# Side-chain substitutions in a nanobody against a Kordia TonB-dependent receptor

The target was a TonB-dependent receptor from Kordia: MKKGILYCVTLFLLTACAKKVVRCALIGENMNPKKLQSVVTINENRLIADTTVVNVSGKVLGSYIHDGNDTITDILEYANVAFTNLKTQEVLGTTSKVDGLYNIFIPAATYNIEFQFIGYNRVIIENVKLDTSEIVNLSANLGQGIGKEYFEIRKHRANRELIRKTN

The starting nanobody, numbered sequentially rather than by an antibody scheme, was: QVQLVESGGGSVQAGGSLRLSCAASGYTLNDYAFAWFRQAPGKGDERVAVIFPLFGYTNYADSVKGRFTISQDNAKNTVYLQMNSLKPEDTALYYCASFYQLPVPNSEDNWGQGTQVTVSS

Predicted structure:
């Protein structure tokens, strides 16, 4: 019953862990939210057509450890991809399909973008500015875990780069 | 507010069957996706089965495909895992989890405490 008691008791005073005490005690051998890190990629091409919407597409995968040290990567079907407009707070979103692909057309704006599937770390990409002149491929390979992983996009010269944020 | 409680675990000989239940209080079952996970000694968590009621979709780990069936009973507010042709390697703590099946940021995942399944040769 209580293998996780010492660890979860230590974490019980933390708000995130306190809300999930049962999860801490029952689910993970290792409560490190970075046990298997997610990989996020972005690729963009300029649209030459001037529209009020942006096309965002990508693939959602999940990776977990099988039989000790072997990493297995699966296609995640019906993974949630949510876009929160930072100005209006409106939420738009879609799910990946049976092939792990998603596609959505959303207004040009600045968004927080979240990838979510149960049993995997949540990936949150903050302050993503999407312009009408862009077609964006944004793909994620979610690592097994119960944590959150934060990214930002830094524009350096003509390129966008995804930067993992540290706490 | 919402709660998941597993039952139906126990000891069984290889080749036998068990049916696990996940009672989901505070849920409208069709709004959530549900999954069964298992954790065997010395191994990481494995997603065994998932059901997406809104989309009419189920998926299984290769290790259990053809032997295990996930289902739900809306009248009883319960998700099931029917486990047939059990093998010693199916020995694990089995637990259910839920998540909102629509793309909403900051939605909470919920986890049950788990039920032990032991398969002896």

All structures and binding effects described here were predicted by computation, and none was measured experimentally.

## CDR3 and the target's strands

The Leu102Ile variant was compared with the running best, initially the starting design, and its predicted binding was about the same, so it was not retained. Both residues at this CDR3 position made a backbone hydrogen bond to target Asn80, which probably depended little on side-chain branching, although the pose shifted.

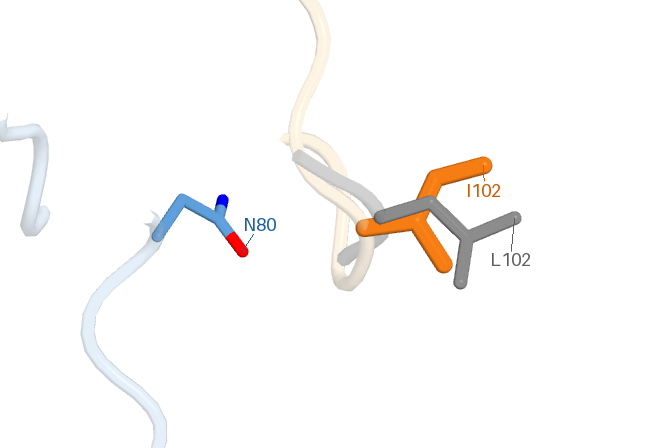
Leu102Ile beside target Asn80, with the old side chain in gray, the new one in orange and the target's residues in blue. These views use one predicted model apiece and draw its polar contacts as dashes; some don't hold up in repeat predictions, and the text doesn't count them.

With Ser107Val, binding was expected to decrease relative to the running best. The CDR3 serine had formed a backbone hydrogen bond to target Arg122, whereas the variant could not be placed reliably on the target, leaving the cause unclear.

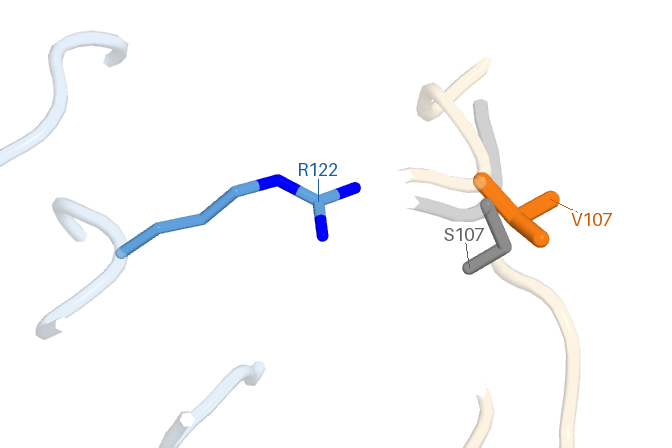
Ser107Val beside target Arg122.

For Asn106Arg, the computed verdict was a severely impaired binder. The asparagine had only grazed target Glu114, Arg122 and Lys148, and the variant had no dependable pose. Added positive charge near two basic residues may have been repulsive.

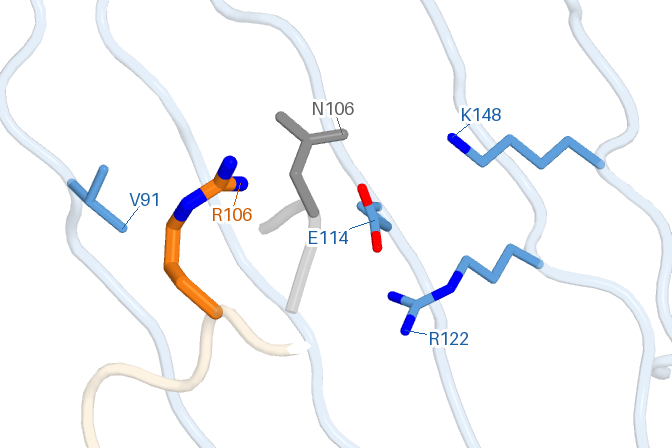
Asn106Arg laid onto the earlier design's pose, near target Val91, Glu114, Arg122 and Lys148.

The binder was next changed by Ser107Tyr, and a large predicted impairment followed. No convincing complex emerged to show whether the backbone bond to target Arg122 survived. Both replacements for serine were bulkier and less polar, which this version of the loop perhaps accommodated poorly.

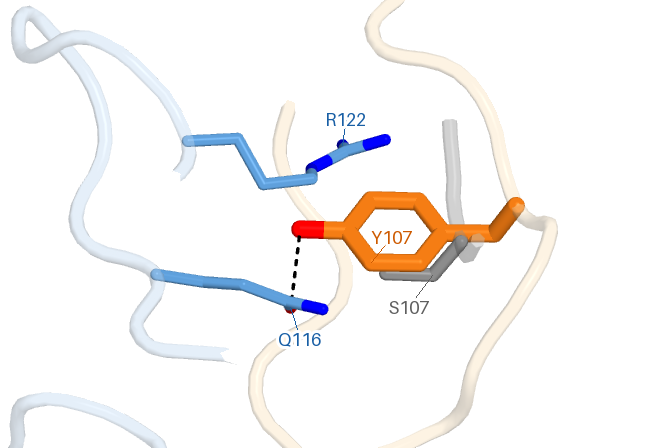
Ser107Tyr with target Gln116 and Arg122.

## Around the target's Ile118 loop

The Ala97Leu variant was predicted to associate about as readily as the running best, which stayed unchanged. Leucine, at the base of CDR3, rested against target Ile118 as alanine had. In a shifted pose, binder Ala35 gained contact with that isoleucine while binder Phe37 and Asp109 lost it, and these and other exchanges apparently cancelled out.

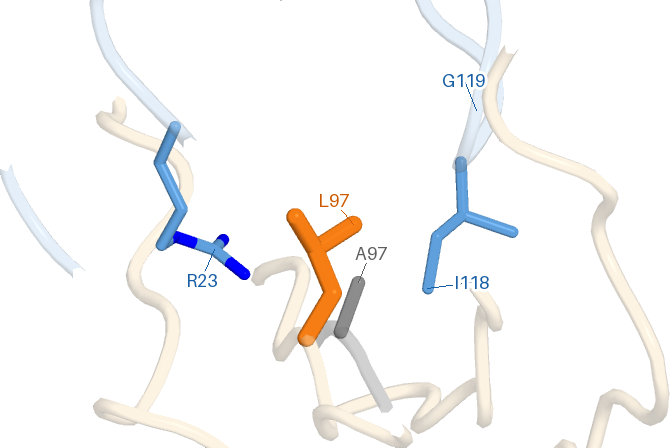
Ala97Leu with target Arg23, Ile118 and Gly119.

Introducing Leu102Ile+Ser107Val+Asp109Tyr greatly raised predicted binding, and this variant became the running best. Binder Asp109 had touched target Ile118 and formed a salt bridge with Arg122. Tyrosine gave up that bridge but lay against target Ile118, Arg122 and Ile146 and hydrogen-bonded to the backbone of Gly119 and Tyr120, a setting suited to a ring tipped with a hydroxyl. Binder Val107 kept the backbone bond to target Arg122 and added packing against Gln116, while binder Ile102 made only marginal contact.

The pose also moved, bringing binder Ala33, Ala35 and Arg47 onto target Ile118 and separating binder Lys43 from target Asp67. Since Asp109Tyr was never tested alone, the gain could be assigned only to the combination, which included one individually neutral and one individually harmful substitution.

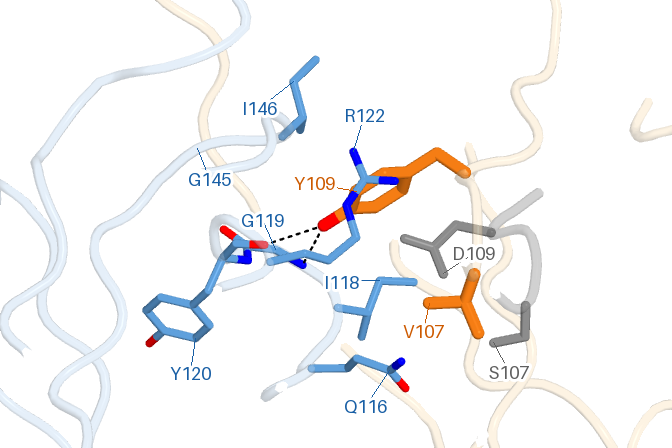
Asp109Tyr and Ser107Val among target Gln116, Ile118, Gly119, Tyr120, Arg122 and Ile146.

Set against this running best, Ala33Val+Pro105Leu+Tyr109Gly was predicted to bind far worse. Binder Ala33 in CDR1 had contacted target Ile118, and binder Pro105 had contacted target Val91. Removing the ring and hydroxyl of binder Tyr109 was plausibly costly, but the three effects could not be separated, and no reliable pose was found.

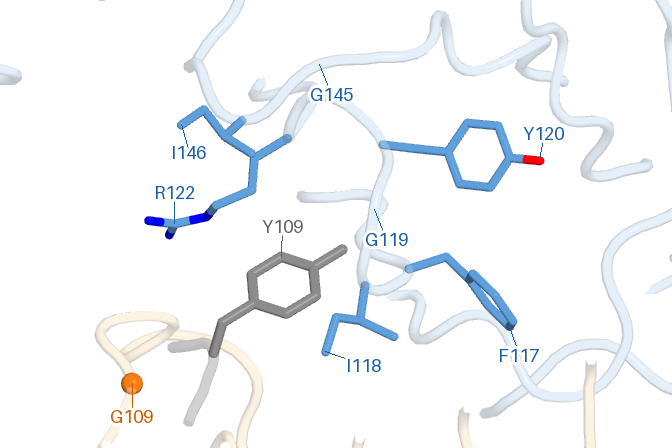
Tyr109Gly with target Phe117 to Tyr120, Arg122 and Ile146.

## The middle of CDR3 and the CDR2 patch

Once Val104Asn was made, binding was expected to fall far below that of the running best. The backbone hydrogen bond from this CDR3 position to target Gln116 persisted, but binder Val107 lost its packing against that residue. A polar amide may have suited the neighbourhood of target Ala82 and Val91 less well than valine.

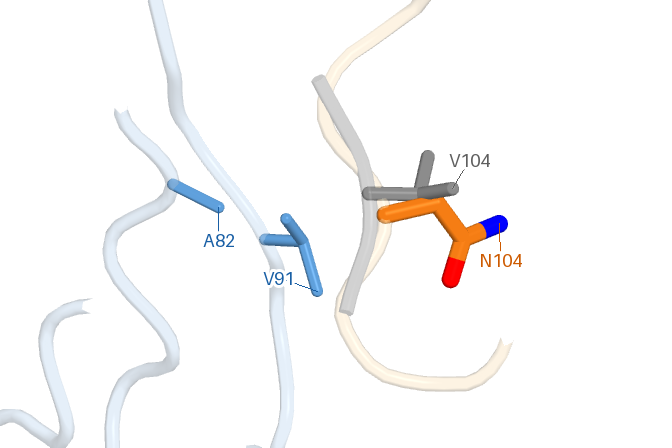
Val104Asn near target Ala82 and Val91.

The verdict on Glu108Trp was weaker predicted binding. The CDR3 glutamate had formed salt bridges with target Arg122 and Lys148, whereas tryptophan merely brushed Arg122. Aromatic bulk apparently could not replace the charge pairing.

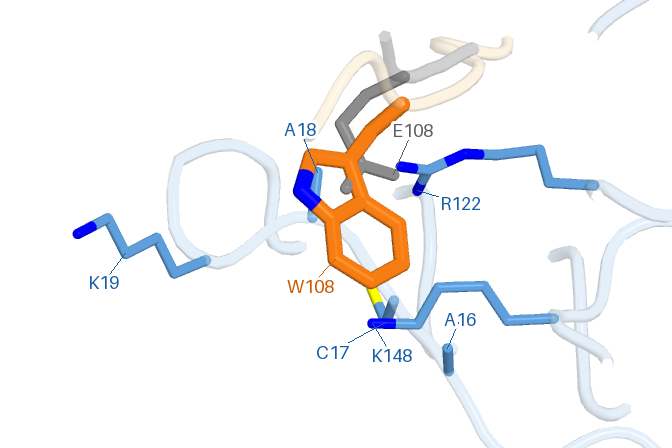
Glu108Trp with target Ala16 to Lys19, Arg122 and Lys148.

Changing the binder by Tyr57Asp+Ile102Arg+Pro103Arg led to a large loss of modelled binding. Binder Tyr57 in CDR2 had leaned on target Tyr78, and binder Pro103 on target Asn80, Gly93 and Thr94, while binder Ile102 had been only loosely engaged. The variant's placement was uncertain. Charges at packing positions and the loss of proline's rigidity were both possible causes.

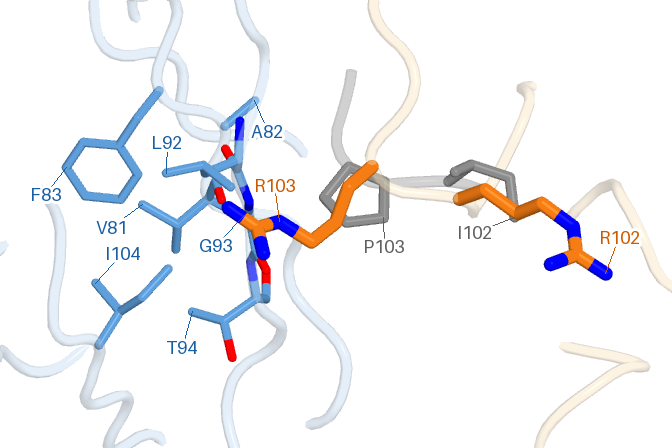
Pro103Arg and Ile102Arg laid onto the earlier design's pose, near target Val81 to Phe83 and Leu92 to Thr94.

The Pro105Met variant was predicted to associate far less readily than the running best. Proline had sat against target Val91, whereas methionine reached Thr84 and Glu114. Packing was also lost between binder Phe52 and target Ile118, and between binder Tyr109 and target Arg122, suggesting that the proline held CDR3 in a shape on which other contacts relied.

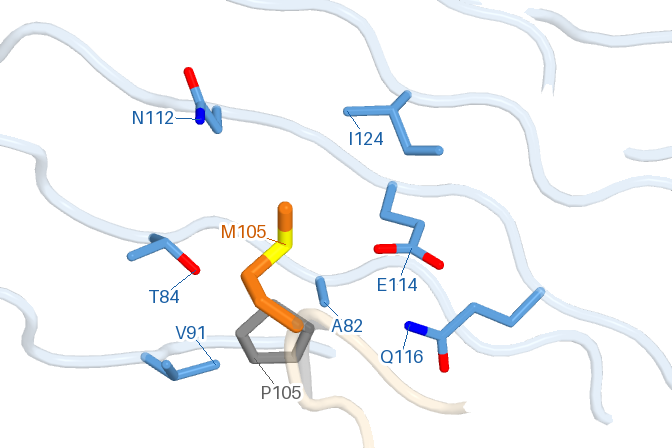
Pro105Met among target Ala82, Thr84, Val91, Glu114 and Gln116.

Introducing Phe55Tyr in CDR2 raised predicted binding, and the substitution was carried into the running best. Both rings lay against target Tyr78, so the contacts did not explain the gain. The hydroxyl may simply have suited a partly exposed position.

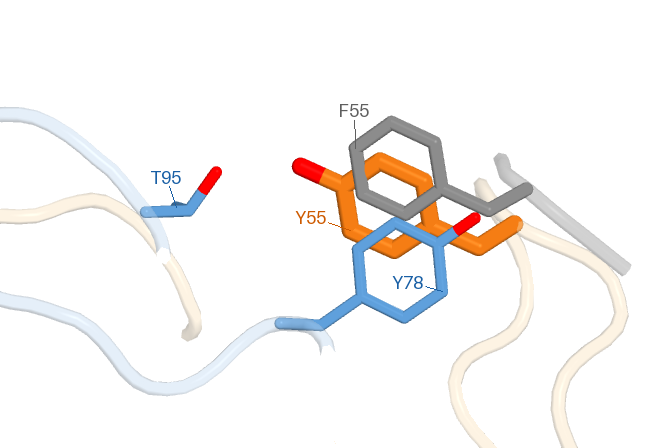
Phe55Tyr with target Tyr78 and Thr95.

## The surface facing target Gln116 to Arg122

When Ala35Leu+Val50Met+Ile102Tyr was assessed against the running best, its predicted binding was much worse. Leucine at CDR1 position 35 still contacted target Ile118, but methionine at CDR2 position 50 met Phe117 where valine had met Ile118. Binder Tyr102 lacked the backbone bond to target Asn80 that isoleucine made in the running best. Framework Arg47 exchanged its hydrogen bond to the backbone of target Ile118 for a salt bridge with Asp74. Crowding around Ile118 was a reasonable inference, although no substitution was isolated.

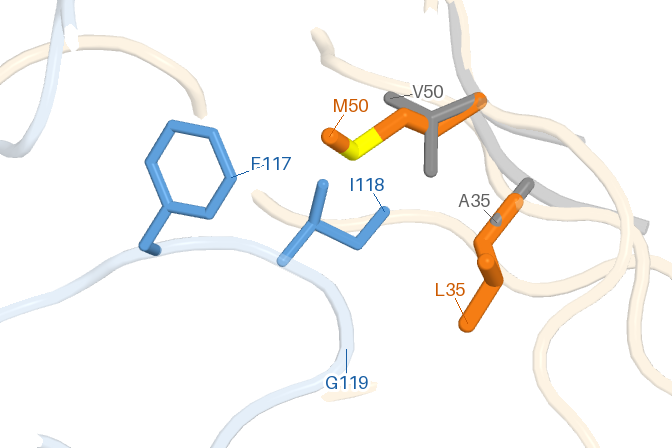
Val50Met and Ala35Leu with target Phe117, Ile118 and Gly119.

With Tyr109Trp, binding was expected to decrease sharply. Tryptophan contacted target Ile118 and Gly119 in an altered pose, but lacked tyrosine's hydrogen bonds to the Gly119 and Tyr120 backbone and its packing against Arg122 and Ile146. The site therefore seemed to require the shape and hydroxyl of tyrosine as well as aromatic character.

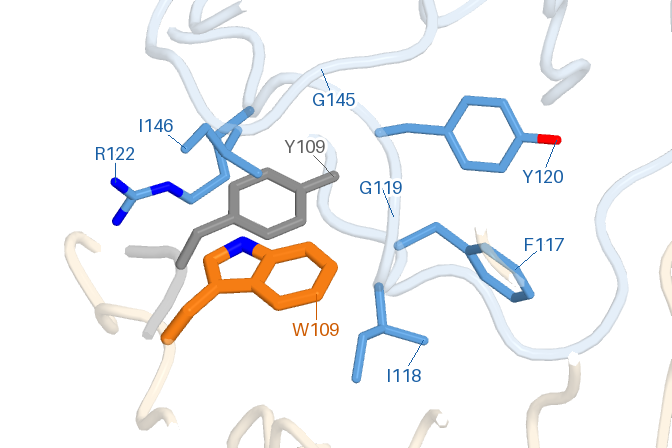
Tyr109Trp with target Phe117 to Tyr120, Arg122 and Ile146.

For Phe99Leu in CDR3, the computed verdict was an improved binder, which became the running best. Phenylalanine had contacted target Gln116, Phe117, Ile118 and Arg122, of which leucine retained Phe117 and Ile118. However, binder Val107 now pressed against target Arg122, and binder Tyr109 gained a hydrogen bond to the backbone of target Phe117. The smaller side chain may have let its neighbours settle closer.

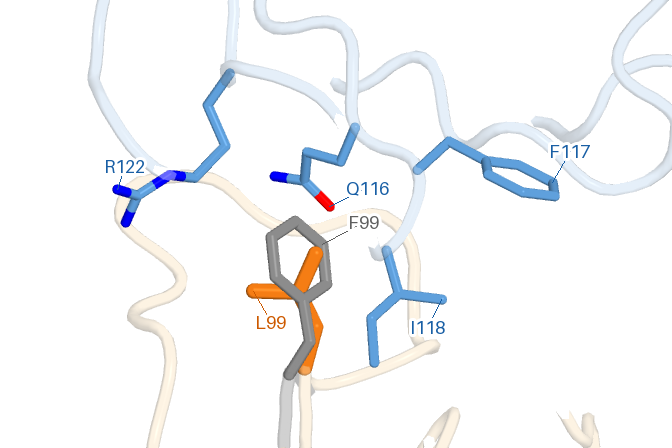
Phe99Leu with target Gln116, Phe117, Ile118 and Arg122.

The binder was then changed by Pro103Gly+Val104Ile+Val107Gly, and predicted binding was greatly impaired. In a shifted pose, binder Gly103 lost proline's packing against target Asn80 and Gly93. Binder Ile104 lost both the contact with target Val91 and the backbone bond to Gln116, and binder Gly107 kept only the backbone bond to target Arg122. The glycines probably loosened CDR3 as well as removing surface, though each substitution's share remained unknown.

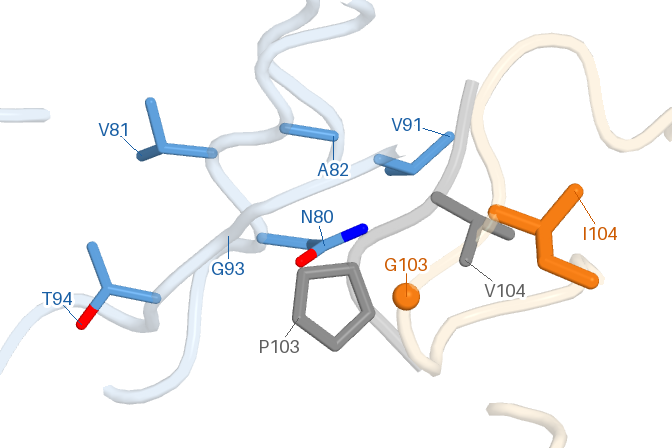
Pro103Gly and Val104Ile with target Asn80 to Ala82, Val91, Gly93 and Thr94.

## The interface as a whole

The best design overall carried Phe55Tyr+Phe99Leu+Leu102Ile+Ser107Val+Asp109Tyr. Its interface was modelled with confidence, and it was predicted to bind far better than the starting nanobody.

Its sequence was: QVQLVESGGGSVQAGGSLRLSCAASGYTLNDYAFAWFRQAPGKGDERVAVIFPLYGYTNYADSVKGRFTISQDNAKNTVYLQMNSLKPEDTALYYCASLYQIPVPNVEYNWGQGTQVTVSS

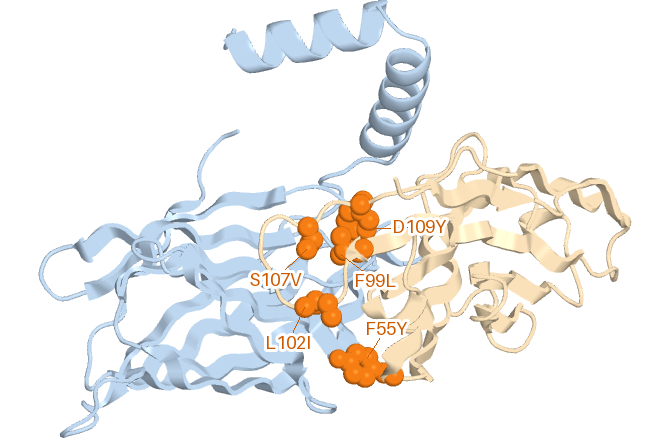
The whole final complex, with the target in pale blue, the binder in pale orange and the side chains that differ from the start as orange spheres.

The predictions favored a close hydrophobic fit around target Phe117 and Ile118, supplied by binder Ala33, Ala35, Val50, Phe52 and Leu99, with binder Tyr109 and Arg47 bonding to that loop's backbone. Along the target's strands, they favored prolines at binder positions 103 and 105, valine at 104 and a neutral Asn106, with an acidic residue at 108 facing target Arg122 and Lys148. Binder Val107 was favored in the company of Ile102 and Tyr109, but not alone. Against target Tyr78, the preferred surface was aromatic, with tyrosines at binder positions 55 and 57.

The same predictions argued against arginine at binder position 106, a polar amide at 104, methionine at 105 and tryptophan at 108 or 109. Less directly, variants with several substitutions cautioned against enlarging positions 35 and 50 together, and against placing glycines or charges where CDR3 packed against the target.